# Reviewing an antibody Fv against a RidA family protein

An arginine projecting from a helix was the landmark of this site on the target, a RidA family protein from Pseudomonadota. In the starting antibody Fv, both the heavy chain (HC) and the light chain (LC) reached it. Every structure and every effect on binding described here was computed, and none was measured.

Target sequence: MSTVVRGGDFLFVRGLTAVDPQSGERVRGTTASETRQILTHLKQLLEAAGSSLERVVKVNVWLHSMLEAPNMNEVYARFFSDPPPARTVCGARLPDGVKVIIECTALA

Starting Fv: VH: QVQLQESGPGLVAPSQSLSITCTVSGFSLTSAFINWVRQPPGKGLEWLGMIYNARYISYNSALKSRLSISKDNSKSQVFLKMNSLHTDDTARYYCARFPAKGKSYWGQGTTVTVSS VL: DIVLTQSPASLSASVGETVTITCRASGNLYDMLAWYQQKQGKSPQLLVYYADQLADGVPSRFSGSGSGTQYSLKINSLQPDDFGSYYCQHDGDSTKTFGGGTKLEIK

Backbone model:
């Protein structure tokens, strides 16, 4: 299963859930803490692929409840600069107690 | 540049209400959390509550029954109201925007004295 | 609400010493913890966020650590400008509770 795939000038990052950075095991948390862990991991993945958060052009966020969007947004705003990437945020039934899934497209 | 500035009454009698205005500039209030924090003389910081929008407001549970936070995005203002004041409510009151990209922003605070 | 217990409440130390301030939480903070410095008559200044990330412009002699319910702020090689009060804060979803503070005084 590919986490990051290059297509042309873009990197496509699959939907990430919150994981322990050392073990790779999924962790339970709040909406805010899951968002922080996902975006920290995303930053690391992009940098390892020669990119950065500043090169992200599109983000998709799935929340277990749209009522949690302010909690996600408070953390999200700490990772992305002006101008922020284009973004979609939706509510969905997420598996296994997951509160947040984030995927993105970045320039390579 | 991001700025926050508090404006309050200075002196208020016990049992009355406190109203403080936080005026912000340098960022859009419509998509930001604004927090209220107070500090009694010689004592520590106490978080009072925060507002994102009318449907997302939270309060310190110990003070919740006396607090009301609201905002007016068109005026770039956030309002704190506290009812049924005691002398213990004497403090410096701050509004703040907590961290964005390794920074937090605080007003200079406004002192409110509750005394008869 | 989460309760943060900070210790010690006050601390005397000399320039050049290393000190550690602790913050214990009544529940898991998931590393959503910040540290602030406040000098007499001034607004608080952010030192650390997300438990271990230094704020902009903060010297590397400051460091944060910890997880779960136990967190620490370490200050290496104290400078005269480091004396003042320090607060931990849960930077959580619904509440932003502060610890009781630690006053750091010159010995």
């Amino acid at each position: 299963m590919s986490t990051v795939v290059r297509g042309g000038d873009f990197l496509f990052v699959r939907g990430l859930t919150a994981v322990d950075p050392q073990s790779g095991e999924r962790v339970r948390g709040t909406t805010a803490s899951e968002t922080r862990q996902i975006l920290t991991h995303l930053k690391q993945l992009l940098e390892a692929a020669g990119s950065s958060l500043e090169r992200v052009v599109k983000v998709n966020v799935w929340l277990h409840s749209m009522l949690e969007a302010p909690n996600m947004n408070e953390v999200y705003a700490r990772f992305f600069s002006d101008p922020p990437p284009a973004r979609t945020v939706c509510g969905a039934r997420l598996p296994d107690g997951v509160k947040v899934i984030i995927e993105c497209t970045a320039l390579a | 540049q991001v700025q926050l500035q508090e404006s309050g009454p200075g002196l208020v009698a016990p049992s009355q209400s406190l109203s403080i205005t936080c005026t912000v500039s340098g960022f859009s209030l419509t998509s930001a959390f604004i927090n209220w924090v107070r500090q009694p003389p010689g004592k520590g910081l106490e978080w009072l509550g925060m507002i994102y929008n009318a449907r997302y407001i939270s309060y310190n549970s110990a003070l919740k029954s006396r607090l009301s936070i609201s905002k007016d995005n068109s005026k770039s203002q956030v309002f704190l109201k506290m009812n049924s004041l005691h002398t213990d409510d004497t403090a410096r009151y701050y509004c703040a925007r907590f961290p964005a990209k390794g920074k937090s922003y605080w007003g200079q605070g406004t002192t409110v004295t509750v005394s008869s | 609400d989460i309760v943060l217990t900070q210790s010690p409440a006050s601390l005397s130390a000399s320039v050049g010493e290393t000190v550690t301030i602790t913050c214990r939480a009544s529940g898991n903070l998931y590393d959503m913890l910040a540290w602030y410095q406040q000098k007499q008559g001034k607004s608080p200044q952010l030192l650390v966020y997300y438990a271990d990330q230094l704020a902009d412009g903060v010297p590397s002699r400051f460091s944060g650590s910890g997880s779960g319910t136990q967190y620490s702020l370490k200050i290496n090689s104290l400078q005269p400008d480091d004396f003042g009060s320090y607060y931990c804060q849960h930077d959580g979803d619904s509440t932003k509770t502060f610890g009781g503070g630690t006053k750091l005084e010159i010995k």

Residues were numbered sequentially along each chain, not by an antibody scheme, and those without an HC or LC label belong to the target. The arginine, Arg78, formed a salt bridge with LC Asp91, while nearby Glu74 paired with LC Lys96. HC aromatic residues lay against Pro70, and LC side chains covered Ser33 and Arg36. Each mutant was made from the template, meaning the best design up to that point.

## HC Pro99Gln

HC Pro99, in CDR-H3, made a hydrogen bond to Arg78 through its backbone. Glutamine here was predicted to be highly advantageous, and the mutant became the template. The new residue only grazed Arg78, but LC Asp91 gained a backbone hydrogen bond to it. The benefit may have been indirect, with removal of the proline ring letting the loops settle differently around the arginine.

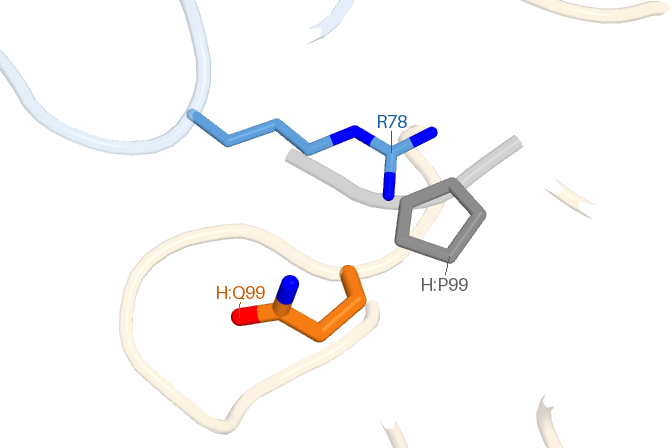
HC Pro99Gln beside Arg78, with the old side chain in gray, the new one in orange and the target in blue. These views use one predicted model apiece and draw its polar contacts as dashes; some don't hold up in repeat predictions, and the text doesn't count them.

## HC Tyr56Asn

In CDR-H2, HC Tyr56 rested against Pro70. The asparagine mutant was predicted to bind better and was carried forward. HC Asn56 still lay on Pro70, so the contacts did not explain the gain, although a small polar group may have fitted this edge more easily than a bulky ring.

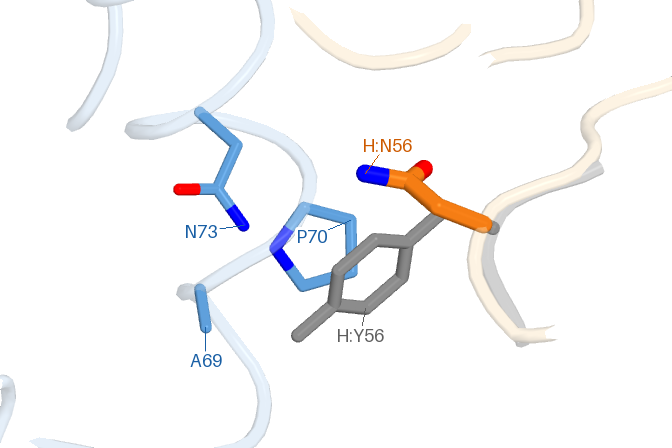
HC Tyr56Asn with target residues Ala69, Pro70 and Asn73.

## HC Gln99Pro and LC Asp31Gly

HC Gln99 made only glancing contact with Arg78, as did LC Asp31 of CDR-L1 with Arg36. Changing them to proline and glycine was predicted to be very damaging, and the template stood. The proline regained its backbone bond to Arg78, but HC Phe33 moved from Asn73 and Ala77 to Pro70, and HC Ser28 left Asp82. Undoing the earlier favorable change probably contributed, though the glycine's share could not be separated.

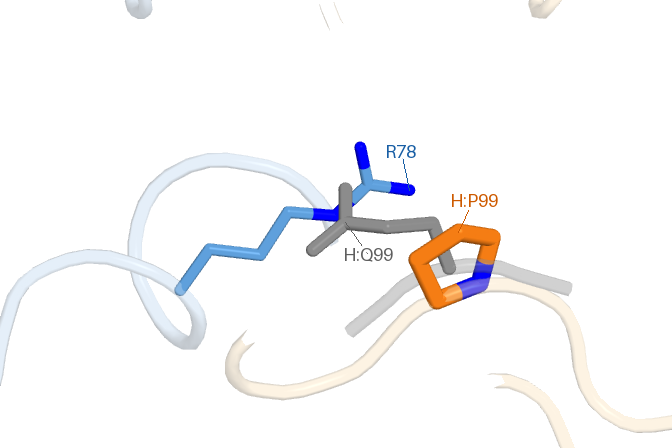
HC Gln99Pro near Arg78, with the old binder laid onto the new pose.

## HC Ala32Ser

HC Ala32, in CDR-H1, had no consistent contact with the target. Serine was predicted to be neutral and was not adopted. It made no lasting contact either, so its hydroxyl apparently found no partner on the target.

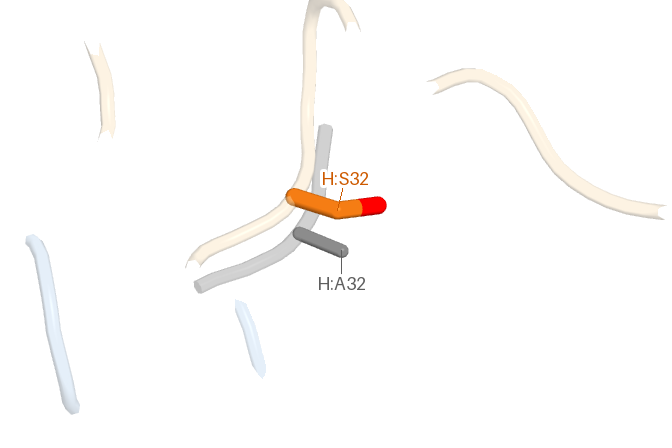
HC Ala32Ser, with no target residue near enough to be drawn.

## LC Ser94Ala

The backbone of LC Ser94, in CDR-L3, was hydrogen-bonded to Asn71. Alanine was predicted to be tolerated without any gain, leaving the template unchanged. The bond survived, as would be expected of an interaction that did not use the side chain.

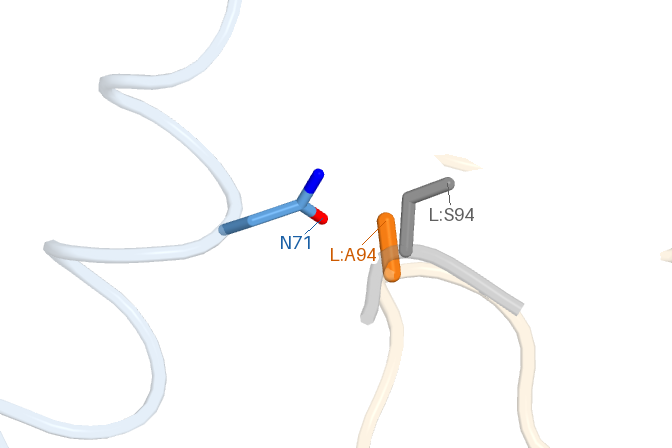
LC Ser94Ala next to Asn71.

## HC Tyr52Phe and LC Asp91Gly

HC Tyr52, in CDR-H2, had no stable target contact, whereas LC Asp91, in CDR-L3, paired with Arg78 while sitting near the like charge of Glu74. The double mutant was predicted to bind far worse and was dropped. The glycine lost touch with the target and the pose shifted: HC Phe52 met Pro70, and HC Phe33 traded Asn73 and Ala77 for Pro70 and Asn71. Losing the salt bridge seemed the likelier cause, outweighing any relief of repulsion, but neither change was tried alone.

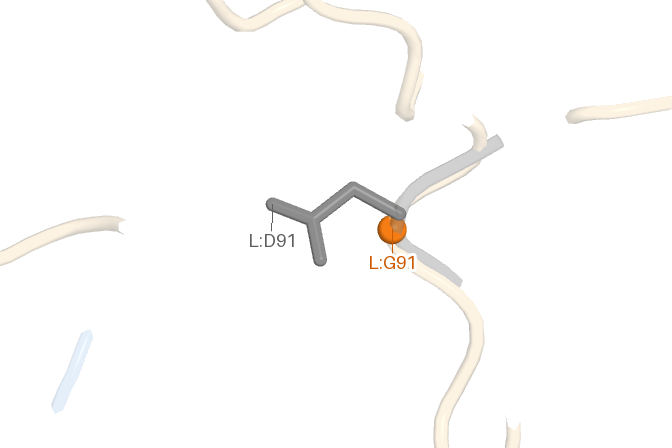
LC Asp91Gly, with the old binder laid onto the new pose and no target residue close enough to draw.

## HC Gln99Pro and LC Tyr30Asp

HC Gln99 brushed Arg78, and LC Tyr30, in CDR-L1, spread over Gly29, Thr30 and Ser33 while its backbone bonded to Arg36. Together, proline and aspartate were predicted to be strongly deleterious, so neither was kept. The mutant could not be placed reliably on the target, leaving no contacts to interpret. A stiffer CDR-H3 and a missing aromatic surface may both have mattered.

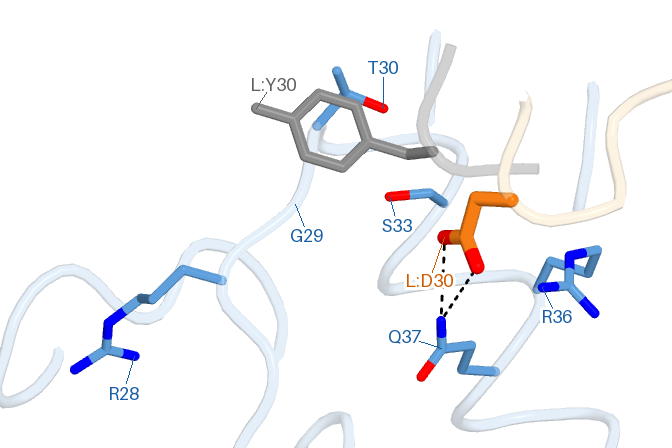
LC Tyr30Asp with Arg28, Gly29, Thr30, Ser33, Arg36 and Gln37.

## HC Phe33Ile and LC Met32Thr

HC Phe33, in CDR-H1, lay along Asn73, Glu74 and Ala77, and LC Met32, in CDR-L1, covered Ala32, Ser33 and Arg36. Predicted binding was much worse with isoleucine and threonine, and the template was retained. No trustworthy pose emerged. Both replacements were shorter and beta-branched, so they may have failed to reach the helical surfaces, but the loss could not be assigned to either.

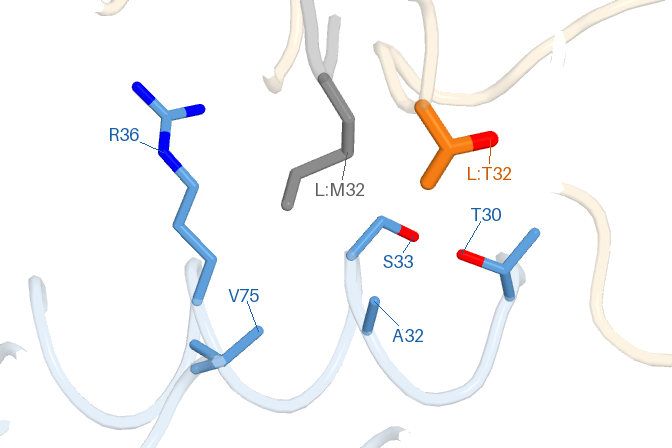
LC Met32Thr among Thr30, Ala32, Ser33, Arg36 and Val75.

## HC Ala54Pro

HC Ala54 sat in CDR-H2 without a regular partner on the target. Proline was predicted to make little difference and was not taken forward. It too stayed clear of the target, suggesting that the loop could accept a restricted backbone here without profiting from it.

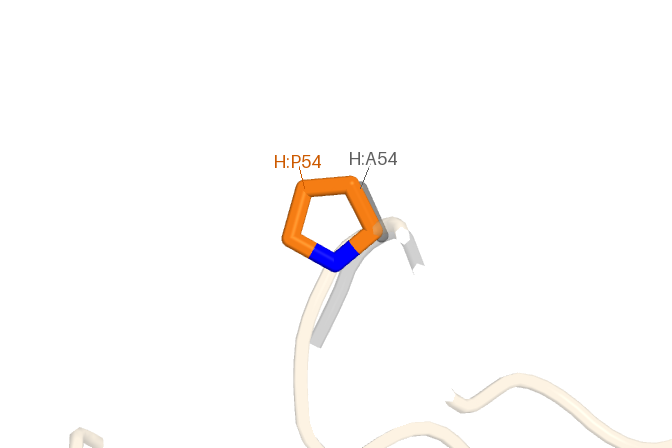
HC Ala54Pro, with no target residue within drawing distance.

## LC Tyr50Glu

The ring of LC Tyr50, in CDR-L2, leaned on Arg36. Glutamate was predicted to be severely damaging, and tyrosine stayed. LC Glu50 still touched Arg36 and even formed a salt bridge with Arg78, but the pose moved, taking HC Phe33 off Asn73 and Ala77 and onto Pro70. A second carboxylate drawn to Arg78 may have pulled the Fv out of register, or the ring itself may have been needed against Arg36.

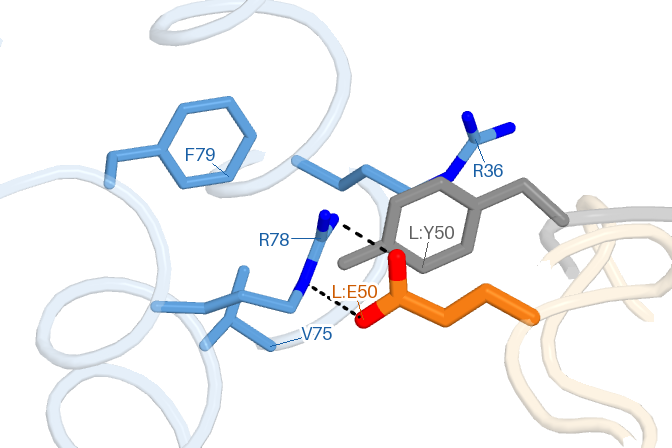
LC Tyr50Glu with Arg36, Val75, Arg78 and Phe79.

## HC Phe33Tyr and LC Thr95Pro

HC Phe33 contacted Asn73, Glu74 and Ala77, while LC Thr95, in CDR-L3, had no persistent contact. This pair of changes was predicted to be beneficial, and both entered the template. The tyrosine kept the same neighbors and the proline stayed off the target. Elsewhere, HC Ser31 reached Asp82 and LC Asp93 bonded to the backbone of Ala32. Proline may have steadied CDR-L3, although this mutant alone could not apportion the credit.

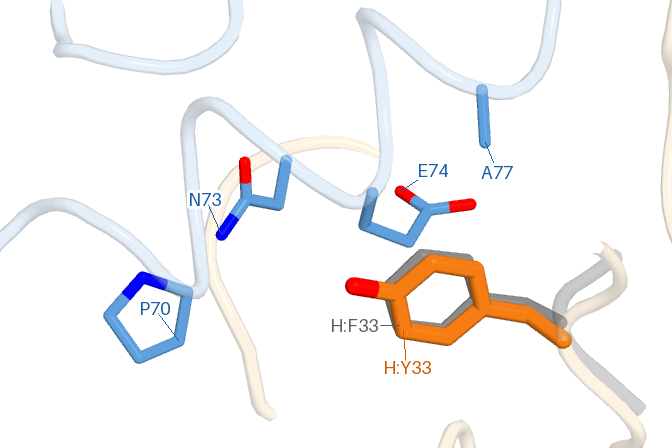
HC Phe33Tyr against Pro70, Asn73, Glu74 and Ala77.

## LC Asp31Glu and LC Gly92Arg

LC Asp31 scarcely reached Arg36, and LC Gly92, in CDR-L3, skimmed Ala32 and Glu74. With both side chains enlarged, the mutant was predicted to bind worse and was set aside. The glutamate formed a salt bridge with Arg36 and the arginine lay on Thr30. However, HC Ser31 lost Asp82, HC Ala100 lost Arg78 and LC Tyr30 lost Arg28. Accommodating the extra bulk perhaps cost more than the new contacts returned.

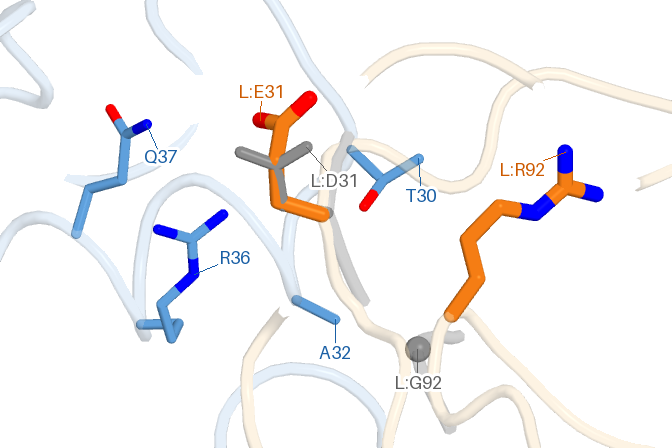
LC Gly92Arg and LC Asp31Glu with Thr30, Ala32, Arg36 and Gln37.

## HC Tyr33Phe

HC Tyr33 sat on Asn73, Glu74 and Ala77. Removing its hydroxyl was predicted to be neutral, and the template kept tyrosine. Phenylalanine touched the same residues, and HC Asn56 gained a hydrogen bond to Asn73. Because this mutant retained LC Pro95, it pointed to the proline as the likely source of the earlier paired gain.

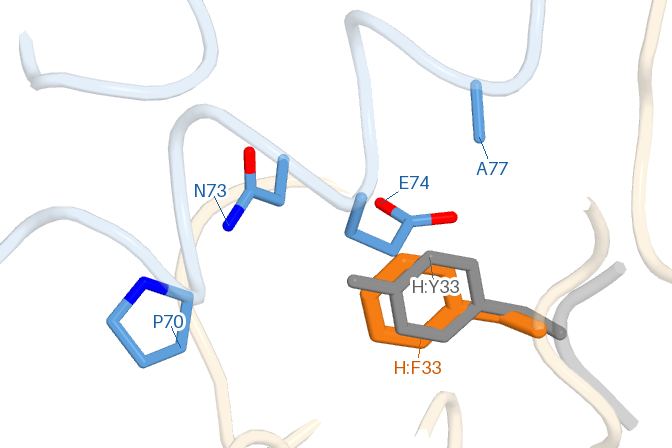
HC Tyr33Phe beside Pro70, Asn73, Glu74 and Ala77.

## LC Tyr30Asp

In this template, LC Tyr30 covered Arg28, Gly29, Thr30 and Ser33. Aspartate on its own was predicted to be deleterious and was rejected. It bonded to the backbone of Thr30, touched Ser33 and used its own backbone to bond to Arg36, but no longer covered Arg28 or Gly29. This target loop seemed to prefer a broad ring to added polar contacts, which must compete with water.

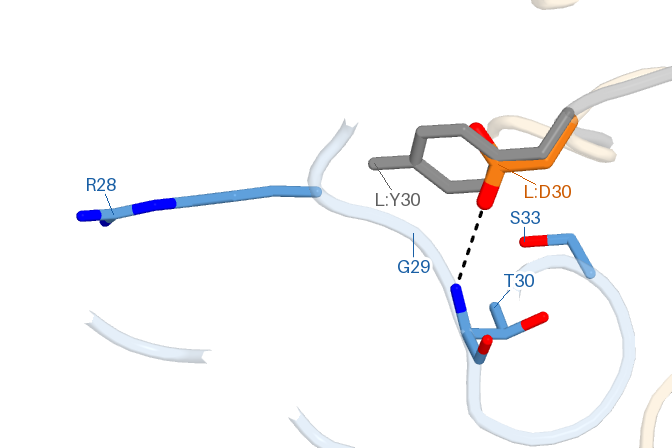
LC Tyr30Asp facing Arg28, Gly29, Thr30 and Ser33.

## LC Tyr30Ile and LC Tyr50His

LC Tyr30 lay across Arg28, Gly29, Thr30 and Ser33, and LC Tyr50 rested on Arg36. Replacing both was predicted to be highly damaging, and the template was unchanged. Isoleucine kept Gly29 and Ser33 but missed Arg28 and Thr30. Histidine touched Arg36 and Phe79 and bonded to Arg78, while HC Ser31 and HC Ala100 lost their packing on Asp82 and Arg78. Reduced aromatic coverage was a plausible cause, though the two changes were not separated.

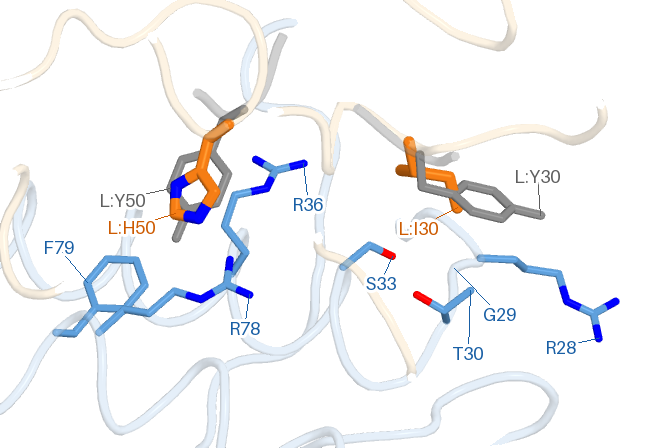
LC Tyr30Ile and LC Tyr50His with target residues including Arg28, Ser33, Arg36, Arg78 and Phe79.

## The resulting design

The best design was the template that combined HC Phe33Tyr, HC Tyr56Asn, HC Pro99Gln and LC Thr95Pro. It was predicted to bind far better than the starting Fv, with a confidently modelled interface.

Final Fv: VH: QVQLQESGPGLVAPSQSLSITCTVSGFSLTSAYINWVRQPPGKGLEWLGMIYNARNISYNSALKSRLSISKDNSKSQVFLKMNSLHTDDTARYYCARFQAKGKSYWGQGTTVTVSS VL: DIVLTQSPASLSASVGETVTITCRASGNLYDMLAWYQQKQGKSPQLLVYYADQLADGVPSRFSGSGSGTQYSLKINSLQPDDFGSYYCQHDGDSPKTFGGGTKLEIK

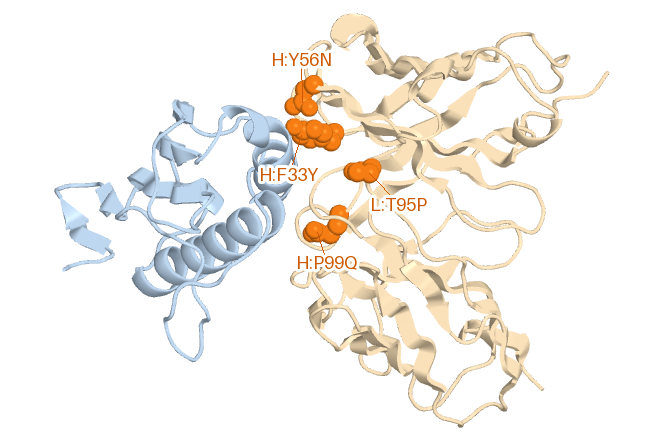
The whole final complex, with the target in pale blue, the binder in pale orange and the side chains that differ from the start as orange spheres.

## What the predictions favored

The predictions favored a charged center flanked by aromatic packing. An acid at LC 91 paired with Arg78, while LC Lys96 paired with Glu74 and HC Lys101 with Glu54, though neither lysine was varied. On one flank, tyrosines at LC 30 and LC 50, together with LC Met32, covered the surface from Arg28 to Arg36. On the other, either phenylalanine or tyrosine at HC 33 suited Asn73, Glu74 and Ala77.

Predicted gains came from residues with little direct contact: glutamine at HC 99, asparagine at HC 56 and probably proline at LC 95. The changes tried at HC 32, HC 54 and LC 94 were neutral.

The predictions argued against proline at HC 99, against acids in place of the tyrosines at LC 30 and LC 50 and, on the evidence of paired changes only, against shrinking LC Asp91, LC Met32 or HC Phe33 or enlarging LC 31 and LC 92. New salt bridges and hydrogen bonds did not improve predicted binding when established packing was lost, and movement of HC Phe33 from Asn73 and Ala77 toward Pro70 repeatedly accompanied large predicted losses.